# Single replacements in a minibinder against a TerB family protein

The target is a bacterial TerB family tellurite resistance protein: MDKFQAIFEILYFMAAVDGDVDPREIDVINTFLDANYGNVNFDAREVAASLMTLTADGMVEELTRAAIAFKNSSTAKDRTTVLDFALQLIAADGRITESERKLFLILGSLWNIDMPSYLASKGL

The starting design is a 78-residue minibinder: NEEAKERRRVLKLVLLRMTIAFMRRMRRAMEEEGISEEEVERRARELERYQASITRGFRSGELTVEDLKRIEREFARQ

The two are predicted to dock like this:
């Protein structure tokens, strides 16, 4: 899986955990990728359309695939950058839901990050 | 409770777009003005405090959705 598609999928699933993804959320994820990585080489609308057809189990499986692909193609700094943006995407107002917290814990487990400590450092 | 969900979403989108505008501004400042990574981090903490104040004002009703959109536009122009 392409590194930048992996980032898009991770952020998409974070935005989607509590319901349908608003097109404005897709737009802001694409703007983040453009701002940080420049022109990326995948069709975000096509990827989002594919992801929205997944079952709950399918979403967890695909998130796991994307998280592993990104771990294998990134530095620890890269992963921190994505985590900081993911946190702002879902908790910019200083709150996260239990479902959102569980997704962060999954990422932490896959990336060997003490996620409770990271979230506590952000006031969560 | 769709109204509460939409209000939360609007706030999150405004704050997130401000963060992206900040990131673009800092990249430009590093490239054109040569500011240090330490200075970028200092400005990032200032943005975080400003965003926290916006969040409190919106939750209290002091700021409206229109106020959030105006704040976003003005921030992006900097």
């Amino acid at each position: 899986m392409d590194k930048f598609q992996a980032i898009f999928e991770i952020l998409y699933f974070m935005a989607a955990v509590d319901g349908d993804v608003d097109p404005r959320e897709i737009d802001v994820i694409n703007t983040f990728l453009d701002a940080n990585y420049g022109n990326v080489n995948f069709d975000a609308r096509e990827v989002a359309a594919s992801l929205m057809t997944l079952t709950a189990d399918g979403m967890v499986e695909e998130l796991t695939r994307a998280a592993i692909a990104f771990k294998n193609s990134s530095t620890a700094k890269d992963r921190t950058t994505v985590l900081d943006f993911a946190l702002q995407l879902i908790a910019a107002d200083g709150r996260i839901t239990e479902s959102e917290r569980k997704l962060f814990l999954i990422l932490g487990s896959l990336w060997n990050i003490d996620m409770p400590s990271y979230l506590a450092s952000k006031g969560l | 409770n769709e109204e509460a969900k939409e209000r939360r979403r609007v706030l999150k989108l405004v704050l997130l777009r401000m963060t992206i505008a900040f990131m673009r501004r800092m990249r430009r400042a590093m490239e054109e003005e040569g500011i240090s990574e330490e200075e970028v981090e200092r400005r990032a903490r200032e943005l975080e405090r400003y965003q926290a104040s916006i969040t409190r004002g919106f939750r209290s009703g002091e700021l409206t959705v229109e106020d959030l959109k105006r704040i976003e536009r003005e921030f992006a122009r900097q």

The binder lays its first helix across a hydrophobic patch formed by target V28, F32, F85 and L89. Charged and polar target residues surround the patch, including D22, R24, E25, T31, D34, Q88 and D93. All structures and binding effects described here come from computation, not measurement. Each mutant is compared with the baseline, the best design up to that point.

## 1. L16K

Binder L16, in the first helix, rests against target V28, F85, Q88 and L89. If L16K is tested, it should come out behind the baseline.

The model cannot place this mutant on the target with confidence. A likely reason is that lysine brings a charge into a largely hydrophobic patch, where it would shed water without adequate compensation. L16 stays.

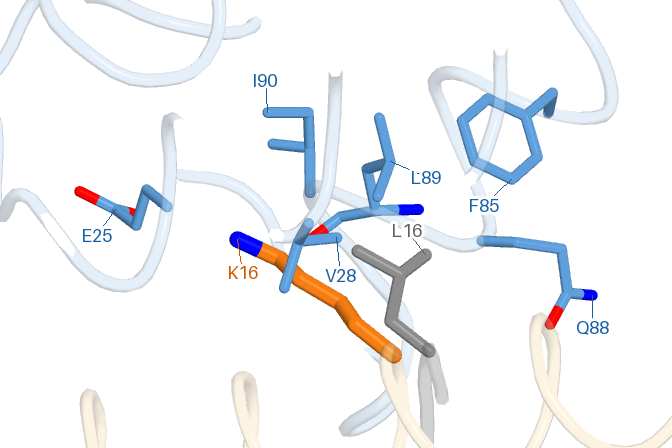
L16K near target V28, F85, Q88 and L89, with the old side chain in gray, the new one in orange and target residues in blue. These views use one predicted model apiece and draw its polar contacts as dashes; the discussion ignores those that don't recur across predictions.

## 2. M23Q

Binder M23, two turns further along the helix, lies against target F32. The M23Q variant looks, in the prediction, like a better binder than the baseline.

Q23 forms a hydrogen bond with target N36. Glutamine has nearly the reach of methionine but ends in an amide, which probably suits this spot where the hydrophobic patch meets polar surface. M23Q enters the baseline.

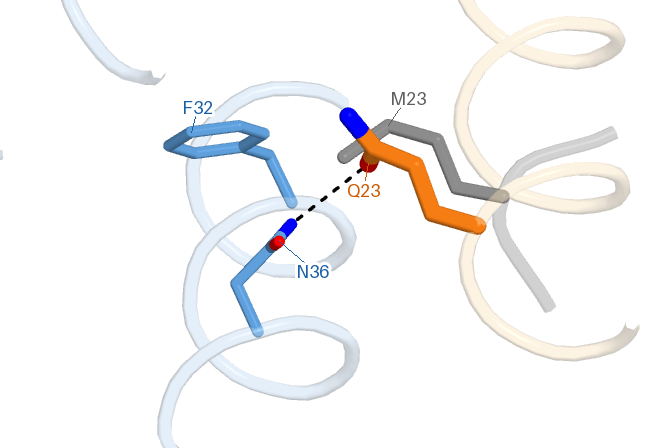
M23Q with target F32 and N36.

## 3. R24H

Binder R24 makes a salt bridge with target D34 and leans on target A35. Our model suggests that R24H hinders recognition of the target.

H24 has no persistent contact with the target. Histidine is shorter than arginine and mostly uncharged at neutral pH, so it presumably lacks both the reach and the charge to pair with D34. The arginine is kept.

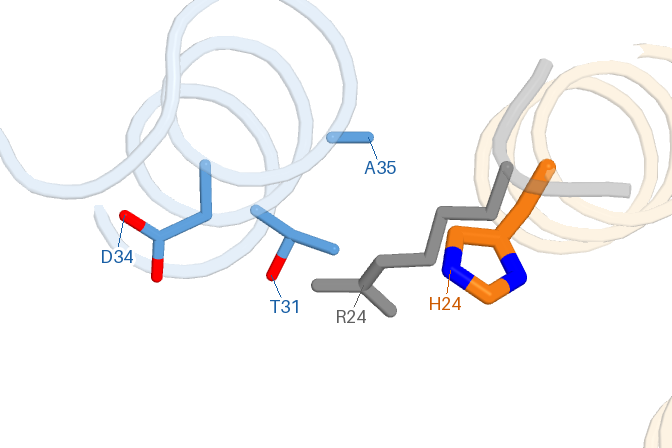
R24H with target T31, D34 and A35.

## 4. L16K

This replacement is now made in the design carrying Q23, where binder L16 still sits on target V28, F85, Q88 and L89. The modeled complex suggests that L16K greatly loosens binding relative to the baseline.

Once more there is no reliable binding pose. The glutamine at 23 does not appear to make up for a charge in the hydrophobic patch, and L16 remains.

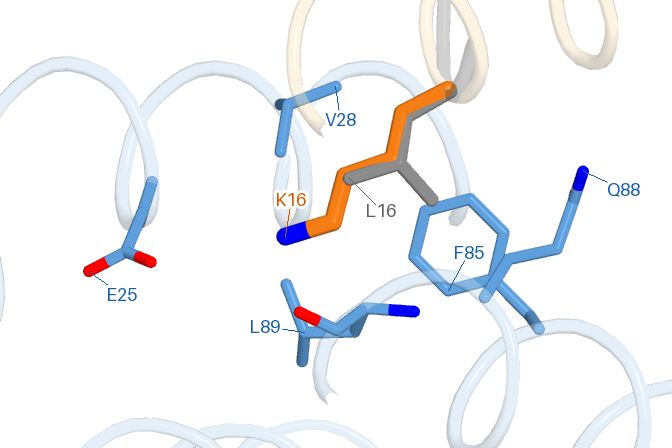
L16K laid onto the earlier design's pose, near target V28, F85, Q88 and L89.

## 5. L13Y

Binder L13, in the first helix, touches target R24, E25 and V28. If L13Y is tested, it is expected to fall far behind the baseline.

Y13 keeps contact with target R24 and V28 and hydrogen-bonds to D27, but leaves E25. Binder R17 gains a salt bridge with D27 and binder K12 bonds to the backbone of target L89, while binder Q51 loses a hydrogen bond to target Q88. The ring may be too bulky here, though the contacts alone do not explain so large a drop. L13 is retained.

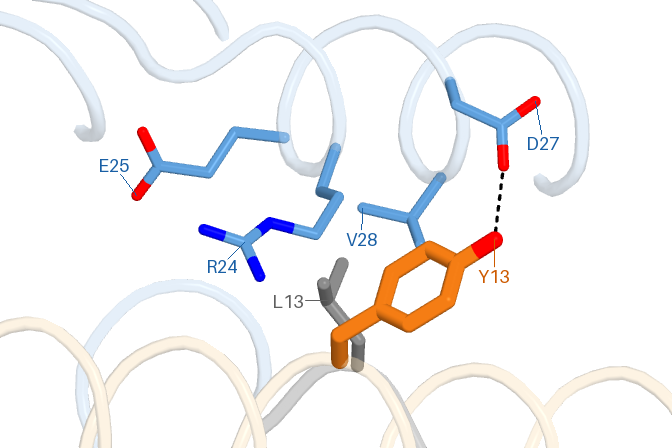
L13Y with target R24, E25, D27 and V28.

## 6. K12L

Binder K12, also in the first helix, hydrogen-bonds to the backbone of target I90 and lies along I90 and A92. The K12L variant is predicted to be a much worse binder than the baseline.

No dependable pose emerges. Leucine can offer hydrophobic contact but has no amine to donate to a backbone carbonyl, so the polar tip of lysine seems to matter. K12 stays.

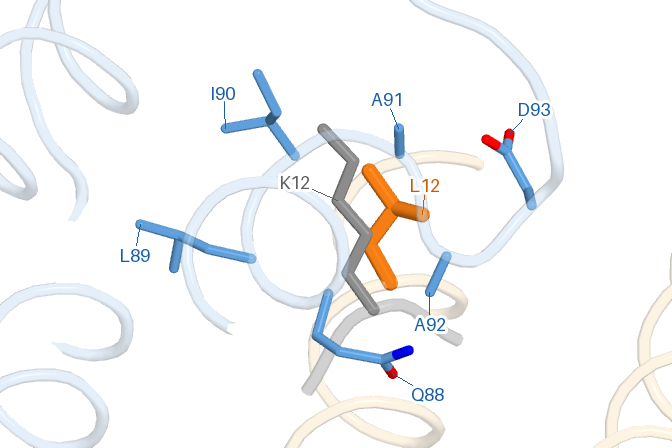
K12L near target I90, A92 and neighboring residues.

## 7. L16F

Binder L16 occupies the surface formed by target V28, F85, Q88 and L89. Our model suggests that L16F impairs recognition of the target.

F16 touches the same residues, but its neighbors rearrange. Binder T19 loses its hold on target Q88, and binder I20 comes off target T31. New salt bridges, from binder R9 to target E25 and binder K12 to target E100, apparently do not compensate. The larger ring probably changes how the helix sits, and the replacement is dropped.

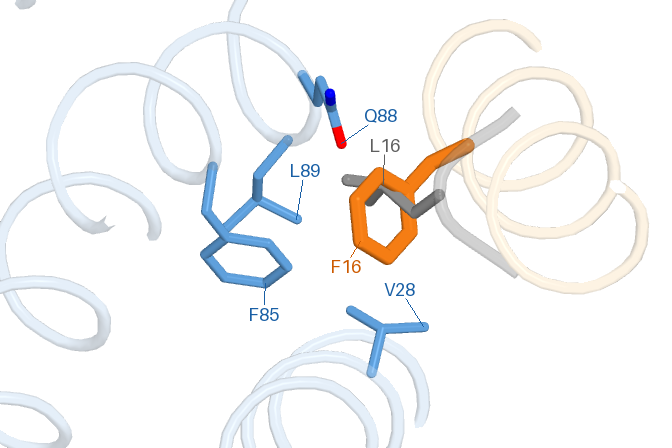
L16F with target V28, F85, Q88 and L89.

## 8. I20E

One turn beyond L16, binder I20 nestles against target V28, T31, F32 and F85. In the modeled complex, I20E loosens binding compared with the baseline.

E20 touches and hydrogen-bonds to T31 but gives up V28, F32 and F85. The binder also loses the contact of L16 with target F85, the hydrogen bond from T19 to target Q88 and the salt bridge from E6 to target R24. A carboxylate is likely a poor match for this hydrophobic surface. The baseline is unchanged.

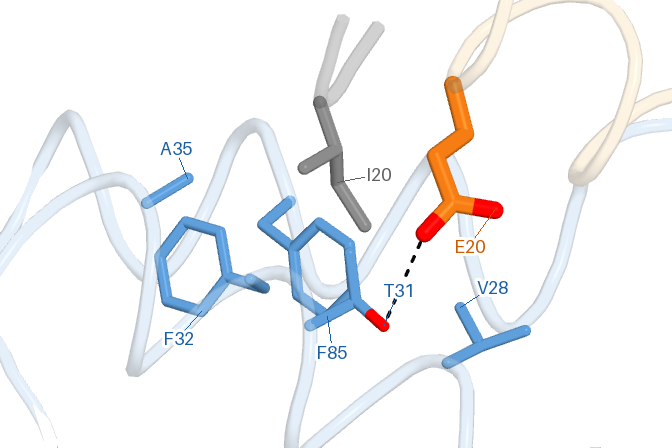
I20E with target V28, T31, F32 and F85.

## 9. I20Y

The same binder isoleucine, in contact with target V28, T31, F32 and F85, is replaced with an aromatic residue. If I20Y is tested, it should finish well behind the baseline.

Y20 reaches V28 and F85 but not T31 or F32. Binder L16 loses F85, and binder R9 switches its salt bridge from target D22 to E25. These shifts suggest that tyrosine is too large for the space and displaces the helix. It is not carried forward.

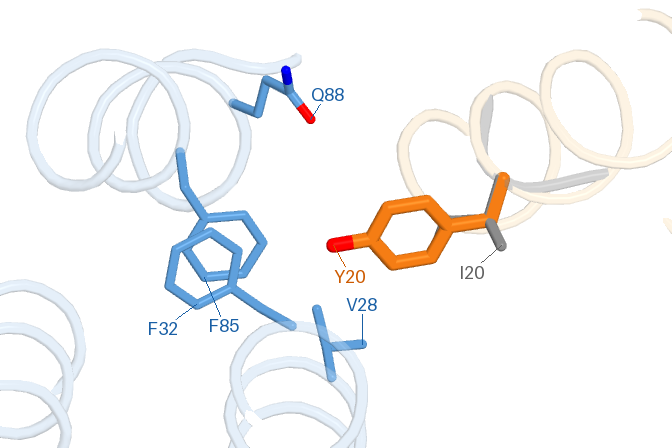
I20Y, with the old binder laid onto the new pose, near target V28, F32, F85 and Q88.

## 10. E6D

Near the start of the first helix, binder E6 forms a salt bridge with target R24. In the prediction, the E6D variant looks like a far worse binder than the baseline.

The model finds no convincing placement for it. Aspartate keeps the charge but is one methylene shorter and less favorable within a helix. It may fail to reach the arginine, although without a pose this is conjecture. E6 is kept.

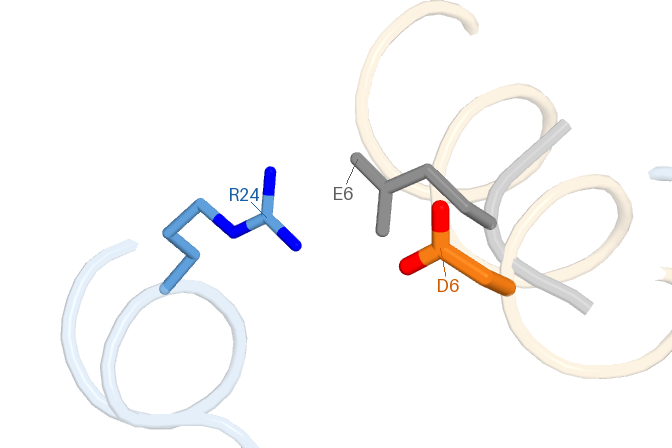
E6D near target R24.

## 11. T19L

Binder T19, midway along the first helix, touches target Q88 and hydrogen-bonds to it. Our model suggests that T19L weakens recognition of the target.

L19 still contacts Q88 but cannot hydrogen-bond to it, and the bond from binder Q51 to Q88 disappears too. Binder R59 picks up a contact with target R95. Leaving the Q88 amide without these partners is the likely cost, and T19 stays.

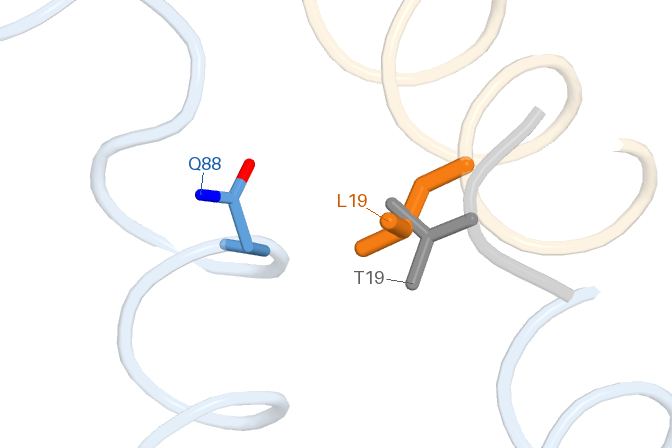
T19L with target Q88.

## 12. R27M

Further along the first helix, binder R27 donates a hydrogen bond to the backbone of target A35. The modeled complex suggests that R27M binds less tightly than the baseline.

M27 only grazes A35. Methionine is long and flexible but has no donor for a carbonyl near the end of the target helix, which plausibly explains the loss. R27 remains.

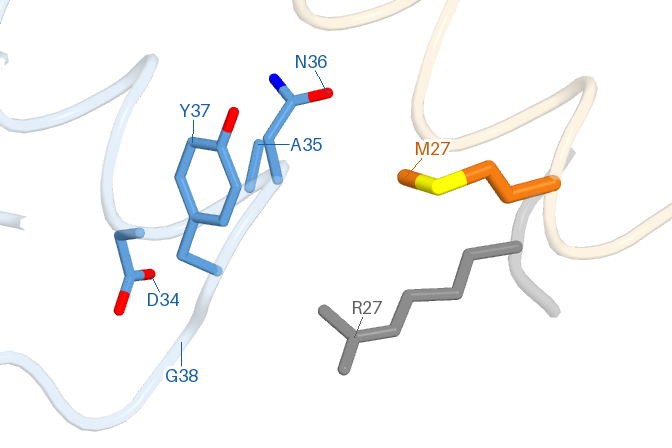
R27M near target A35, N36 and Y37.

## 13. I20V

Binder I20 lies on target V28, T31, F32 and F85, and valine shortens it by one carbon. If I20V is tested, it should come out ahead of the baseline.

V20 lets go of V28 and keeps T31, F32 and F85. Binder Q23 now also rests on F32. Binder K12 moves its hydrogen bond from the backbone of target I90 to that of L89 and gains a salt bridge with target E25. A smaller hydrophobic side chain may let the helix settle better, consistent with the results for glutamate and tyrosine. I20V joins M23Q in the baseline.

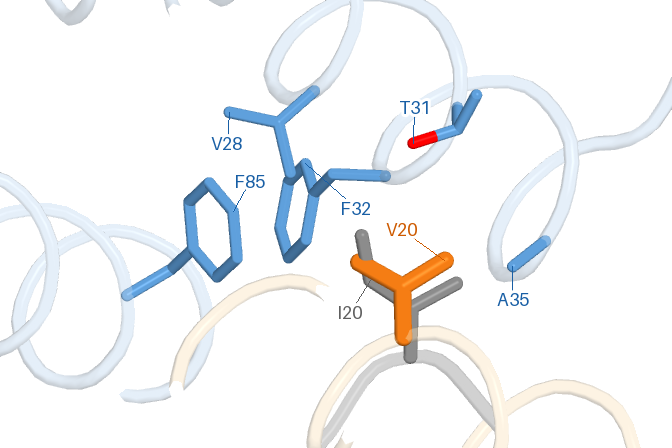
I20V with target V28, T31, F32 and F85.

## 14. Q23L

Binder Q23 touches target F32 and hydrogen-bonds to N36. The Q23L variant looks like a much poorer binder than the baseline in the model.

L23 keeps the F32 contact and loses the hydrogen bond. Both methionine and leucine can touch F32, yet each is predicted to do worse than glutamine, which points to the bond with N36 as the useful feature. Q23 is retained.

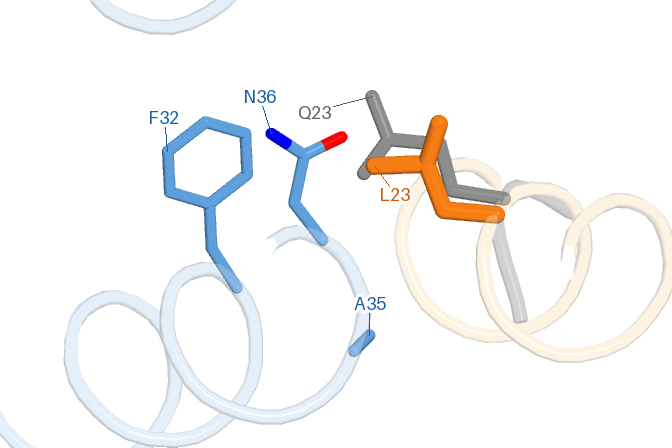
Q23L with target F32, A35 and N36.

## 15. R8P

Binder R8, early in the first helix, forms a salt bridge with target D93 in the starting design but only brushes it in the current baseline. Our model suggests that R8P enhances recognition of the target.

P8 makes no lasting target contact. Binder R27 gains a contact with target N36, while binder R59 loses its contacts with target D93. Proline usually disrupts helices and might alter the shape of this end, but the contacts do not explain the gain. R8P is carried forward.

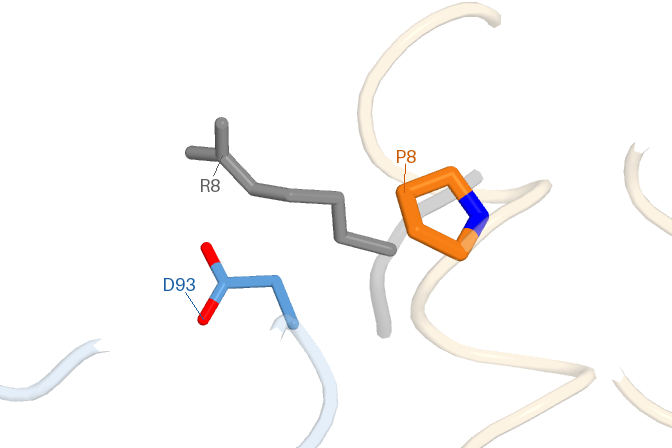
R8P near target D93.

## 16. L16F

Phenylalanine is now tried alongside P8, V20 and Q23, with binder L16 still against target V28, F85, Q88 and L89. The modeled complex suggests that L16F sharply loosens binding relative to the baseline.

This time no trustworthy pose is found. The ring again seems too large for the site, even with a smaller neighbor at 20. L16 stays.

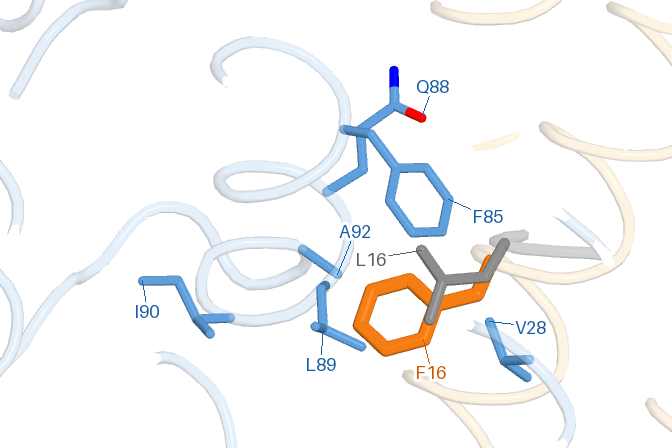
L16F near target V28, F85, Q88 and L89.

## The final design

The best design overall is R8P+I20V+M23Q: NEEAKERPRVLKLVLLRMTVAFQRRMRRAMEEEGISEEEVERRARELERYQASITRGFRSGELTVEDLKRIEREFARQ

It is predicted to bind far better than the starting design, and its interface is modeled with confidence.

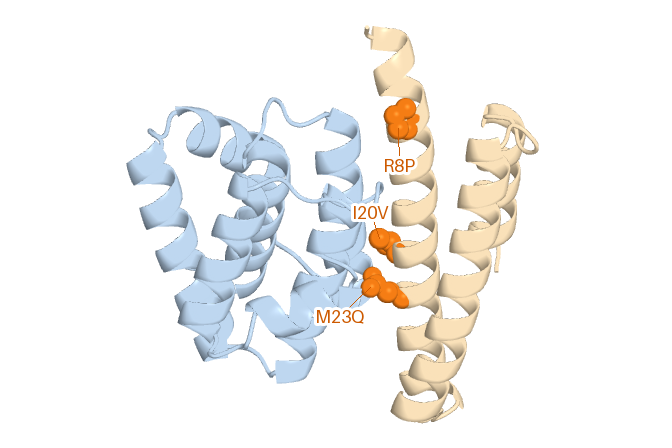
The final complex, with the target in pale blue, the binder in pale orange and the side chains that differ from the start as orange spheres.

## What this target wants

The predictions favor a helix with modestly sized aliphatic side chains at its center: leucine at binder 16 on target V28, F85 and L89, valine at 20 on target T31, F32 and F85, and leucine at 13 beside target R24 and E25. They disfavor aromatic rings at all three positions and the charged residues tried at 16 and 20.

Around that core, the model prefers polar side chains with the right reach. Binder E6 pairs with target R24, and binder R24 with target D34. Binder K12 engages target E25 and the L89 backbone, while binder T19, Q23 and R27 hydrogen-bond to target Q88, N36 and the A35 backbone, respectively. The predictions argue against shortening the salt-bridging residues or swapping the hydrogen-bonding ones for hydrophobic side chains. Position 8 appears to need no direct contact, and the predicted benefit of proline there is best treated as specific to this design.